Student: The target is an ArCOG06342 family protein: MSQATFDDDLFEDAASEMRADVEASLDEARGALPEADAVWDVDADNTLGVLNALRSALDVEDAEDHLVDAKKWYTMGERADAFEDADDLAEEIEAVEDLLDDVTEAHEEVSDLASTVPQLRSALEEFEADDETEETDEEEADAEADADAEEAEA

The starting nanobody, numbered sequentially, is: DVQLVESGGGLVNPGGSLRLSCAASGRQDDNDFFGWFRQAPGKEREFVVAIGWSGSRYDAVSLEGRFTISRDNAKNTVYLQINSLRPEDTAVYYCASLGDDGESPSTGLGIELYWGQGTLVTVSS

Predicted complex (target, then binder):
């Protein structure tokens, strides 16, 4: 907050505070990323359970918000000419962004699988049921095609 | 898009005070960081003050605390109070806000400033 101090001390503190705001936002972003074990040691009863748990662990909306805040403080501080050497901050932001992009892509892929795998299971069950009945095939080909036609996402 | 409209500039005597306003409209997400910059004739645009959504404020060191930013979130308006005006404060004053539309050239950060058209402050002897 505001302080009743000398202008020199206030100005020095303000420059340090801008850098600290970038770093604090980056620390919040890092803290919102999943732990490595959370994406590897998933325990559930079946494949859909694993996929849903992994999708939840890869949800990084909070990390994205914190990264945007870090970028906003960095941009304002650069335009204010407040950073003596901003390359280190830019590299930190880019490293977090690169990792966040990877996690976000994985989240999308898991979400797609969570939709697609149950449909595949149903199609395979239907095929097995038709194959195990006697030699009388009535609707096998049409039923299988219809089951596979459902889309998961755009 | 964010649109920024500055007002309040004019001619003032040295030692006087002036209050500039910046009315913002457009996407609400883009209105959470504001800055004031100024450009004197023949010089590059320079930073004056900034304010974030939480109320954090940052001043240019060279301005000796004579410039105070405030905001009224209900009106989506930011103010710049300028005190103890000096002839060297003569400049066009610009309001800026942070945007996210990706118009930055090849930088990796992707955040740009949206600018108003500016308001002229003239301090005469």
């Amino acid at each position: 907050m505001s302080q009743a101090t000398f202008d020199d001390d206030l100005f020095e503190d303000a420059a340090s505070e801008m850098r600290a705001d970038v770093e604090a936002s980056l620390d919040e972003a890092r803290g919102a990323l999943p732990e490595a074990d959370a994406v590897w040691d998933v325990d559930a009863d079946n494949t859909l359970g694993v996929l849903n748990a992994l999708r939840s662990a890869l949800d990084v909306e909070d990390a994205e918000d914190h990264l945007v805040d870090a970028k906003k403080w960095y941009t304002m501080g650069e335009r204010a000419d407040a950073f003596e050497d901003a390359d280190d901050l830019a590299e930190e932001i880019e490293a977090v962004e690169d990792l966040l992009d990877d996690v976000t892509e994985a989240h999308e892929e898991v979400s797609d699988l969570a939709s697609t795998v149950p449909q595949l299971r149903s199609a395979l069950e239907e095929f097995e049921a038709d194959d195990e009945t006697e030699e009388t095939d009535e609707e096998e080909a049409d039923a299988e095609a219809d089951a596979d036609a459902e889309e998961a996402e755009a | 898009d964010v649109q920024l409209v500055e007002s309040g500039g004019g001619l003032v005597n040295p030692g006087g005070s002036l209050r500039l306003s910046c009315a913002a409209s457009g996407r609400q997400d883009d209105n959470d960081f504001f800055g004031w910059f100024r450009q004197a004739p023949g010089k590059e645009r320079e930073f004056v003050v900034a304010i974030g959504w939480s109320g954090s404020r940052y001043d240019a060191v060279s301005l000796e605390g004579r410039f105070t930013i405030s905001r009224d979130n209900a009106k989506n308006t930011v103010y710049l109070q300028i005190n103890s005006l000096r002839p060297e404060d003569t400049a066009v004053y610009y309001c800026a806000s942070l945007g996210d539309d990706g118009e930055s050239p090849s930088t990796g950060l992707g955040i740009e400033l949206y600018w108003g058209q500016g308001t002229l402050v003239t301090v005469s002897s």

All structures and outcomes here are computed predictions, plausible but not verified by measurement.

How does G52M/L98D compare with the starting binder?

Tutor: It probably performs about the same. In CDR3, L98 packs against target K72, T75 and M76, and aspartate trades that for a salt bridge to K72. In CDR2, M52 reaches target W73 and M76, where glycine only grazes W73. Gains and losses may cancel, and the start remains the parent sequence.

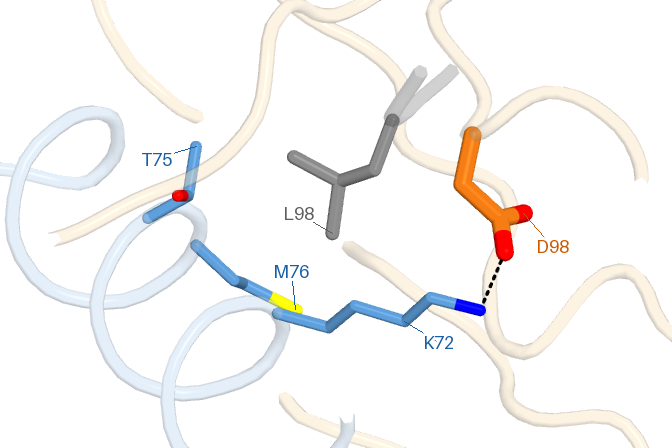
L98D beside target K72, T75 and M76, with the old side chain gray, the new one orange and target residues blue. The close-ups each come from a single predicted structure, whose polar contacts are dashed; the description keeps to bonds found in a majority of the models.

Student: Would L98Y/I111S hurt the binder's grip?

Tutor: Yes, it is predicted to weaken binding. No reliable pose emerges, so the new contacts are unknown. In the parent, L98 and I111 of CDR3 both rest against target T75, and I111 also meets K71. Tyrosine may crowd this patch, or serine may cover too little of it.

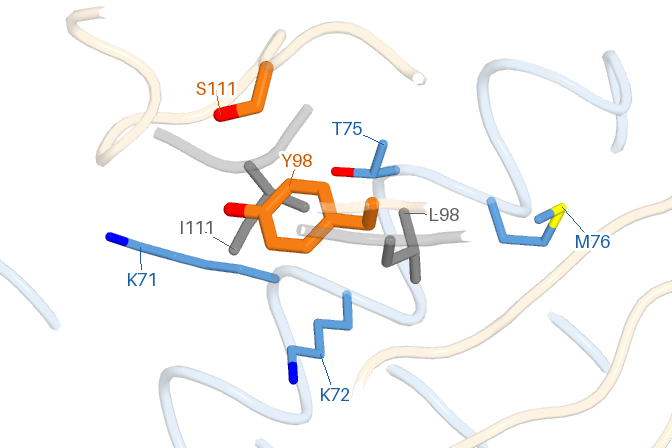
L98Y/I111S with target K71, K72, T75 and M76.

Student: If I order D32N/A50S/I111L, should I expect better or worse binding?

Tutor: Neither, so the parent stays. N32 in CDR1 removes a negative charge near target D69, and S50 in CDR2 touches target M76 just as alanine does. L111 keeps target K71, adds K72 and makes a backbone hydrogen bond with T75. These look like conservative exchanges.

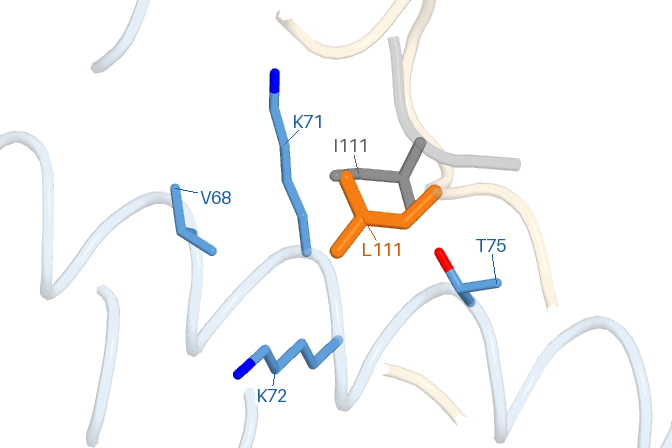
I111L with target V68, K71, K72 and T75.

Student: Is S56L/L98K predicted to be the better binder?

Tutor: No, it is predicted to be far worse, with no dependable placement on the target. S56 in CDR2 normally lies against target W73. Lysine at 98 would bring a positive charge near target K72, so repulsion is plausible, though the bulkier L56 could contribute.

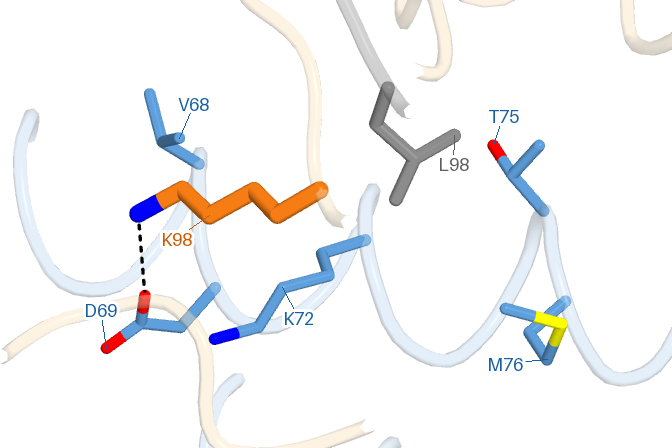
L98K with target V68, D69, K72, T75 and M76.

Student: How does L109Y/L113A fare against the parent sequence?

Tutor: It probably underperforms, and its pose is uncertain. In the parent's CDR3, L109 packs against target K71, Y74 and I93, with a backbone hydrogen bond to K71, while L113 leans on target R79. Reshaping one contact while trimming the other may cost too much, but I cannot separate the two.

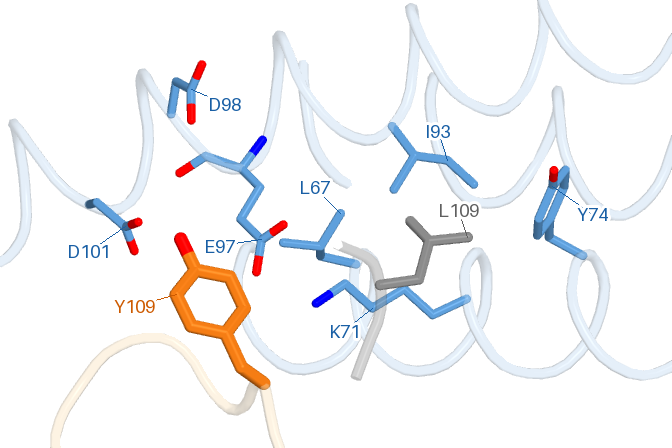
L109Y, laid onto the earlier design's pose, with target K71, Y74, I93 and E97.

Student: Would L98K/I111Y loosen the binder's hold?

Tutor: Yes, predicted binding falls sharply, and no trustworthy pose forms. Both substitutions disturb the aliphatic packing around target T75, and tyrosine may be too large beside target K71. Lysine at 98 has now fared badly with two different partners, which strengthens the suspicion of repulsion from target K72.

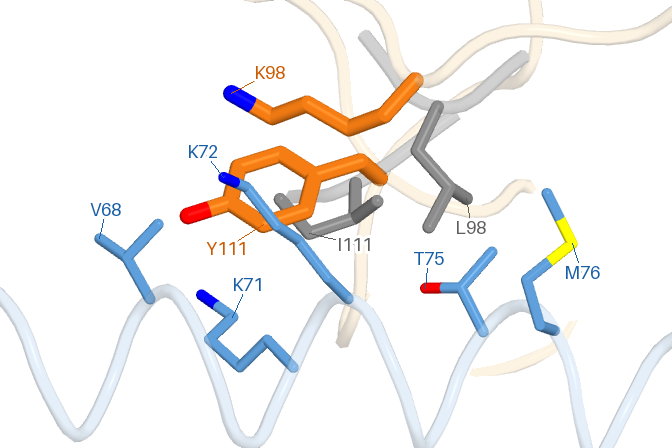
I111Y/L98K with target V68, K71, K72, T75 and M76.

Student: Should S56Y/L113W bind better or worse?

Tutor: About the same, by prediction. W113 spreads from target R79 onto T75 and M76, while Y56 moves from target W73 to E17. The binder shifts, and its N31 gains a hydrogen bond to target D69, but L109 leaves target Y74 and I93. The extra bulk seems only to redistribute contact, and we keep the parent.

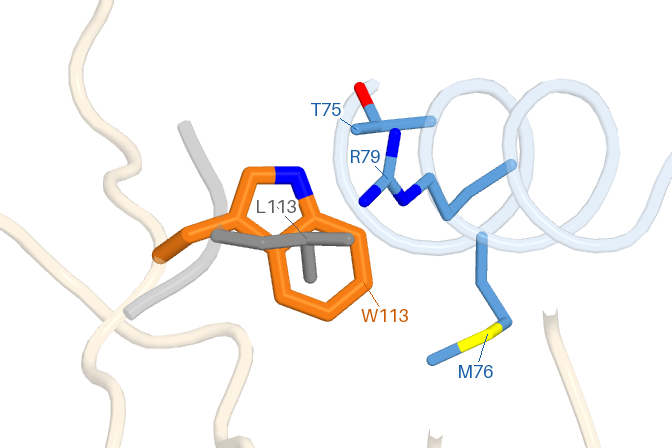
L113W with target T75, M76 and R79.

Student: Is S56A/Y58W predicted to improve on the parent?

Tutor: No, it is predicted to be comparable. A56 still touches target W73. Nearby in CDR2, W58 keeps target M18 and W73 but gives up tyrosine's packing on E17 and hydrogen bond to D21 as the pose moves. That bond looks dispensable.

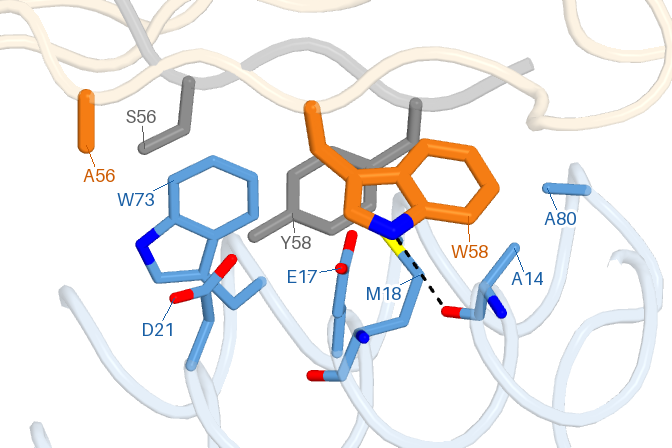
Y58W/S56A with target E17, M18, D21 and W73.

Student: What do you make of G52M/L109W?

Tutor: It probably matches the parent, which stays in place. M52 packs against target W73. W109 retains target K71, Y74 and I93 and adds A90, but loses the backbone hydrogen bond to K71. This patch can apparently accommodate a large ring without a net reward.

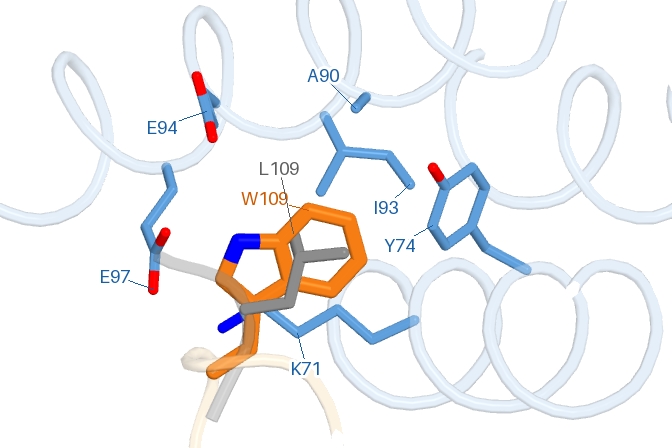
L109W with target K71, Y74, A90 and I93.

Student: Would N31R/G110T weaken the interaction?

Tutor: No, it is predicted to strengthen it, and this becomes the parent sequence. Neither original residue has a steady target contact. R31 in CDR1 now forms a salt bridge with target D69 and a backbone hydrogen bond with K72, while T110 in CDR3 packs against target Y74 and T75. Binder D29 also pairs with target K72. Charge matching and new packing could both help.

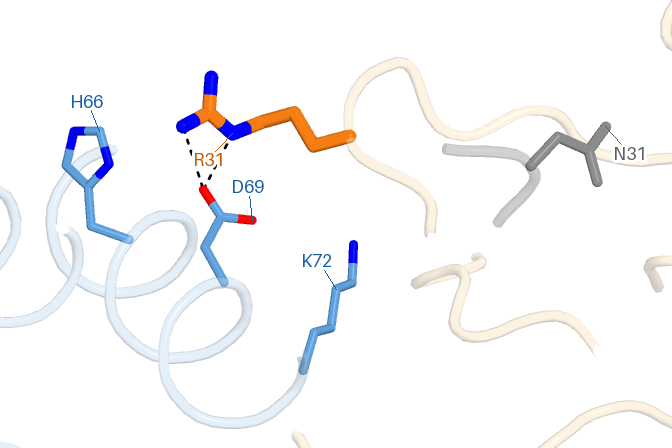
N31R, with the old binder laid onto the new pose, beside target H66, D69 and K72.

Student: Would F33L/Y58F/L109P be a better or worse order than this new parent?

Tutor: Better, according to the prediction, so all three carry forward. L33 in CDR1 keeps phenylalanine's contacts with target K72, W73 and M76. F58 loses the hydrogen bond to target D21 but packs against E17, M18, D21 and W73. P109 moves from the target's Y74 and I93 patch to V68. The pose shifts and the bridge from binder D29 to target K72 disappears, so the contacts do not readily explain the gain.

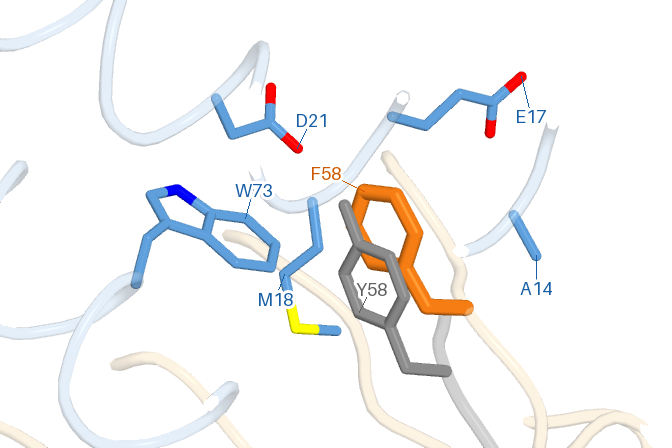
Y58F with target E17, M18, D21 and W73.

Student: Is R31F/A50S predicted to bind more tightly?

Tutor: No, it is predicted to be much worse, without a convincing pose. Phenylalanine cannot replace R31's salt bridge to target D69. Serine adds polarity beside target M76, but it was tolerated in an earlier combination, so I suspect mainly the lost arginine.

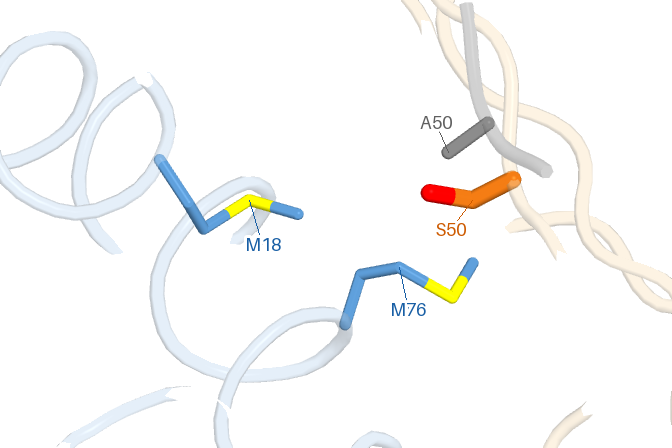
A50S with target M18 and M76.

Student: How does R31Y/L113V measure up?

Tutor: It probably falls short of the parent. Y31 preserves the backbone hydrogen bond to target K72 but loses the salt bridge to D69, and binder W53 loses its packing on K72. Since V113 still touches target R79, the missing charge at 31 is the likelier cause.

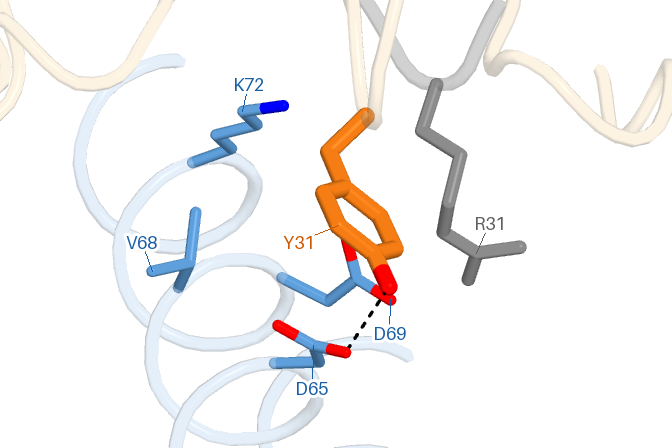
R31Y with target D65, V68, D69 and K72.

Student: Would L33R/S56R/F58M cost the binder some grip?

Tutor: Yes, a great deal in the prediction. R33 gains a salt bridge to target D69 but leaves M76. R56 packs against target D21 and W73, while M58 keeps only M18 and W73. The binder shifts, and its W53 comes away from target D69, K72 and W73. A new salt bridge apparently cannot make up for the lost packing.

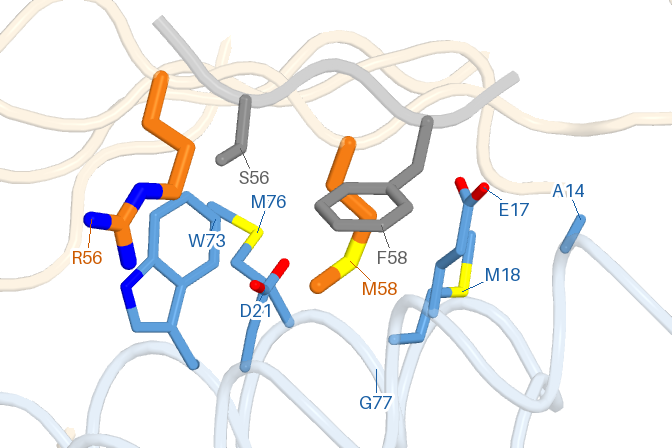
F58M/S56R with target E17, M18, D21 and W73.

Student: Should I expect better or worse binding from G52F/D100T/L113I?

Tutor: Neither; it should be about level, leaving the parent unchanged. F52 packs against target D69, K72 and W73, exactly the contacts that binder W53 loses, so one ring seems to stand in for another. In CDR3, T100 meets target V68, and I113 adds target T75 while keeping R79.

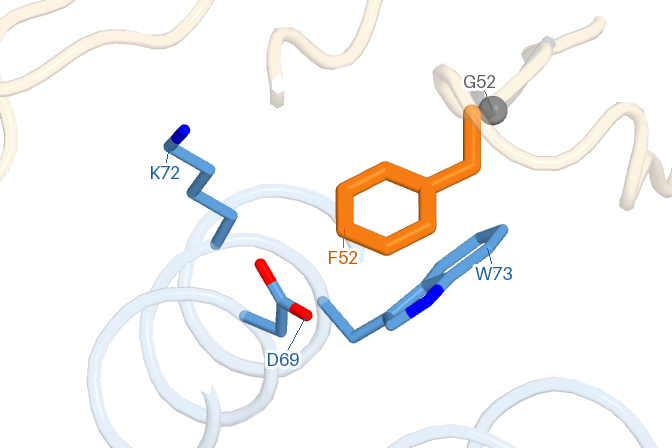
G52F with target D69, K72 and W73.

Student: Is R31Y/G35Y predicted to be the stronger binder?

Tutor: No, it is predicted to be far weaker. Y31 has no stable target contact. Y35 packs against target M76, which glycine only brushes, and hydrogen bonds to its backbone. However, the pose shifts and binder F37 and L98 both lose M76. The added ring may displace them, compounding the loss of the salt bridge at 31.

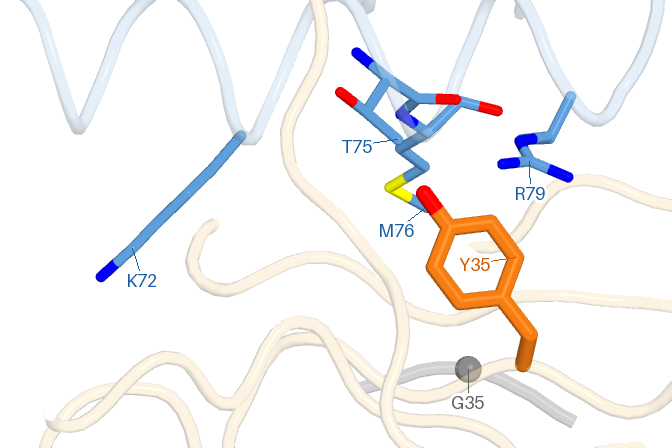
G35Y with target K72, T75, M76 and R79.

Student: How does F58L/L98G compare with the parent sequence?

Tutor: It probably outperforms it, and both substitutions are kept. L58 stays on target M18 but exchanges E17, D21 and W73 for the nonpolar F11, A14 and A80. G98 gives up leucine's packing and only grazes target K72. In the shifted pose, binder F47 reaches target M76, and the backbone of binder G108 hydrogen bonds to target K71 and E97. Smaller side chains may let the binder settle more favorably, though neither substitution can take sole credit.

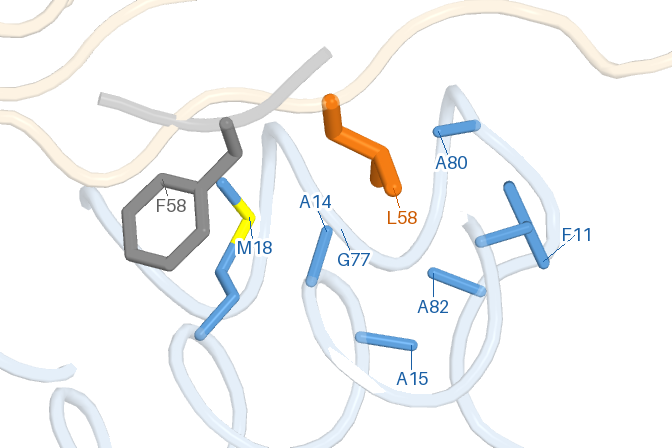
F58L with target F11, A14, M18 and A80.

Student: Which design is best overall, and what does this target want?

Tutor: The best carries N31R/F33L/Y58L/L98G/L109P/G110T. It is predicted to be far better than the start, with moderate confidence in its interface. Its sequence is: DVQLVESGGGLVNPGGSLRLSCAASGRQDDRDLFGWFRQAPGKEREFVVAIGWSGSRLDAVSLEGRFTISRDNAKNTVYLQINSLRPEDTAVYYCASGGDDGESPSTGPTIELYWGQGTLVTVSS

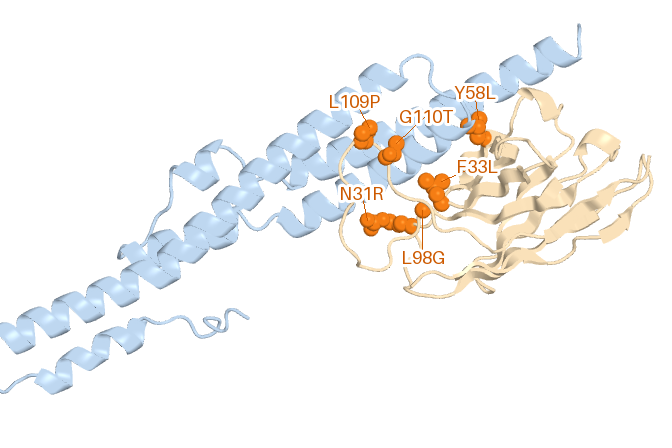
The whole final complex, with the target pale blue, the binder pale orange and side chains that differ from the start as orange spheres.

The predictions favor arginine at binder position 31, paired with target D69; every variant replacing it with an aromatic residue fares worse. They also favor nonpolar cover for the helical face around target W73 and M76, supplied by binder L33, A50 and W53 and by framework F37 and F47. Binder L58 and V61 extend that cover to target F11, while the small, polar S54 and S56 hydrogen bond to target D21.

In CDR3, the favored arrangement has P109 settled against target Y74, A90, I93 and E94, with T110 and the aliphatic I111 and L113 gathered around target T75. The backbone at binder positions 106 and 108 holds target K71. Position 98 need not pack at all, and glycine serves in the best design.

The predictions argue against lysine at 98 and, more tentatively because the substitutions come in combinations, against tyrosine at 35, 98 or 111 and arginines at 33 and 56. Larger side chains at 52, 109 and 113 add contacts without a predicted gain, so judge each new contact alongside those it displaces.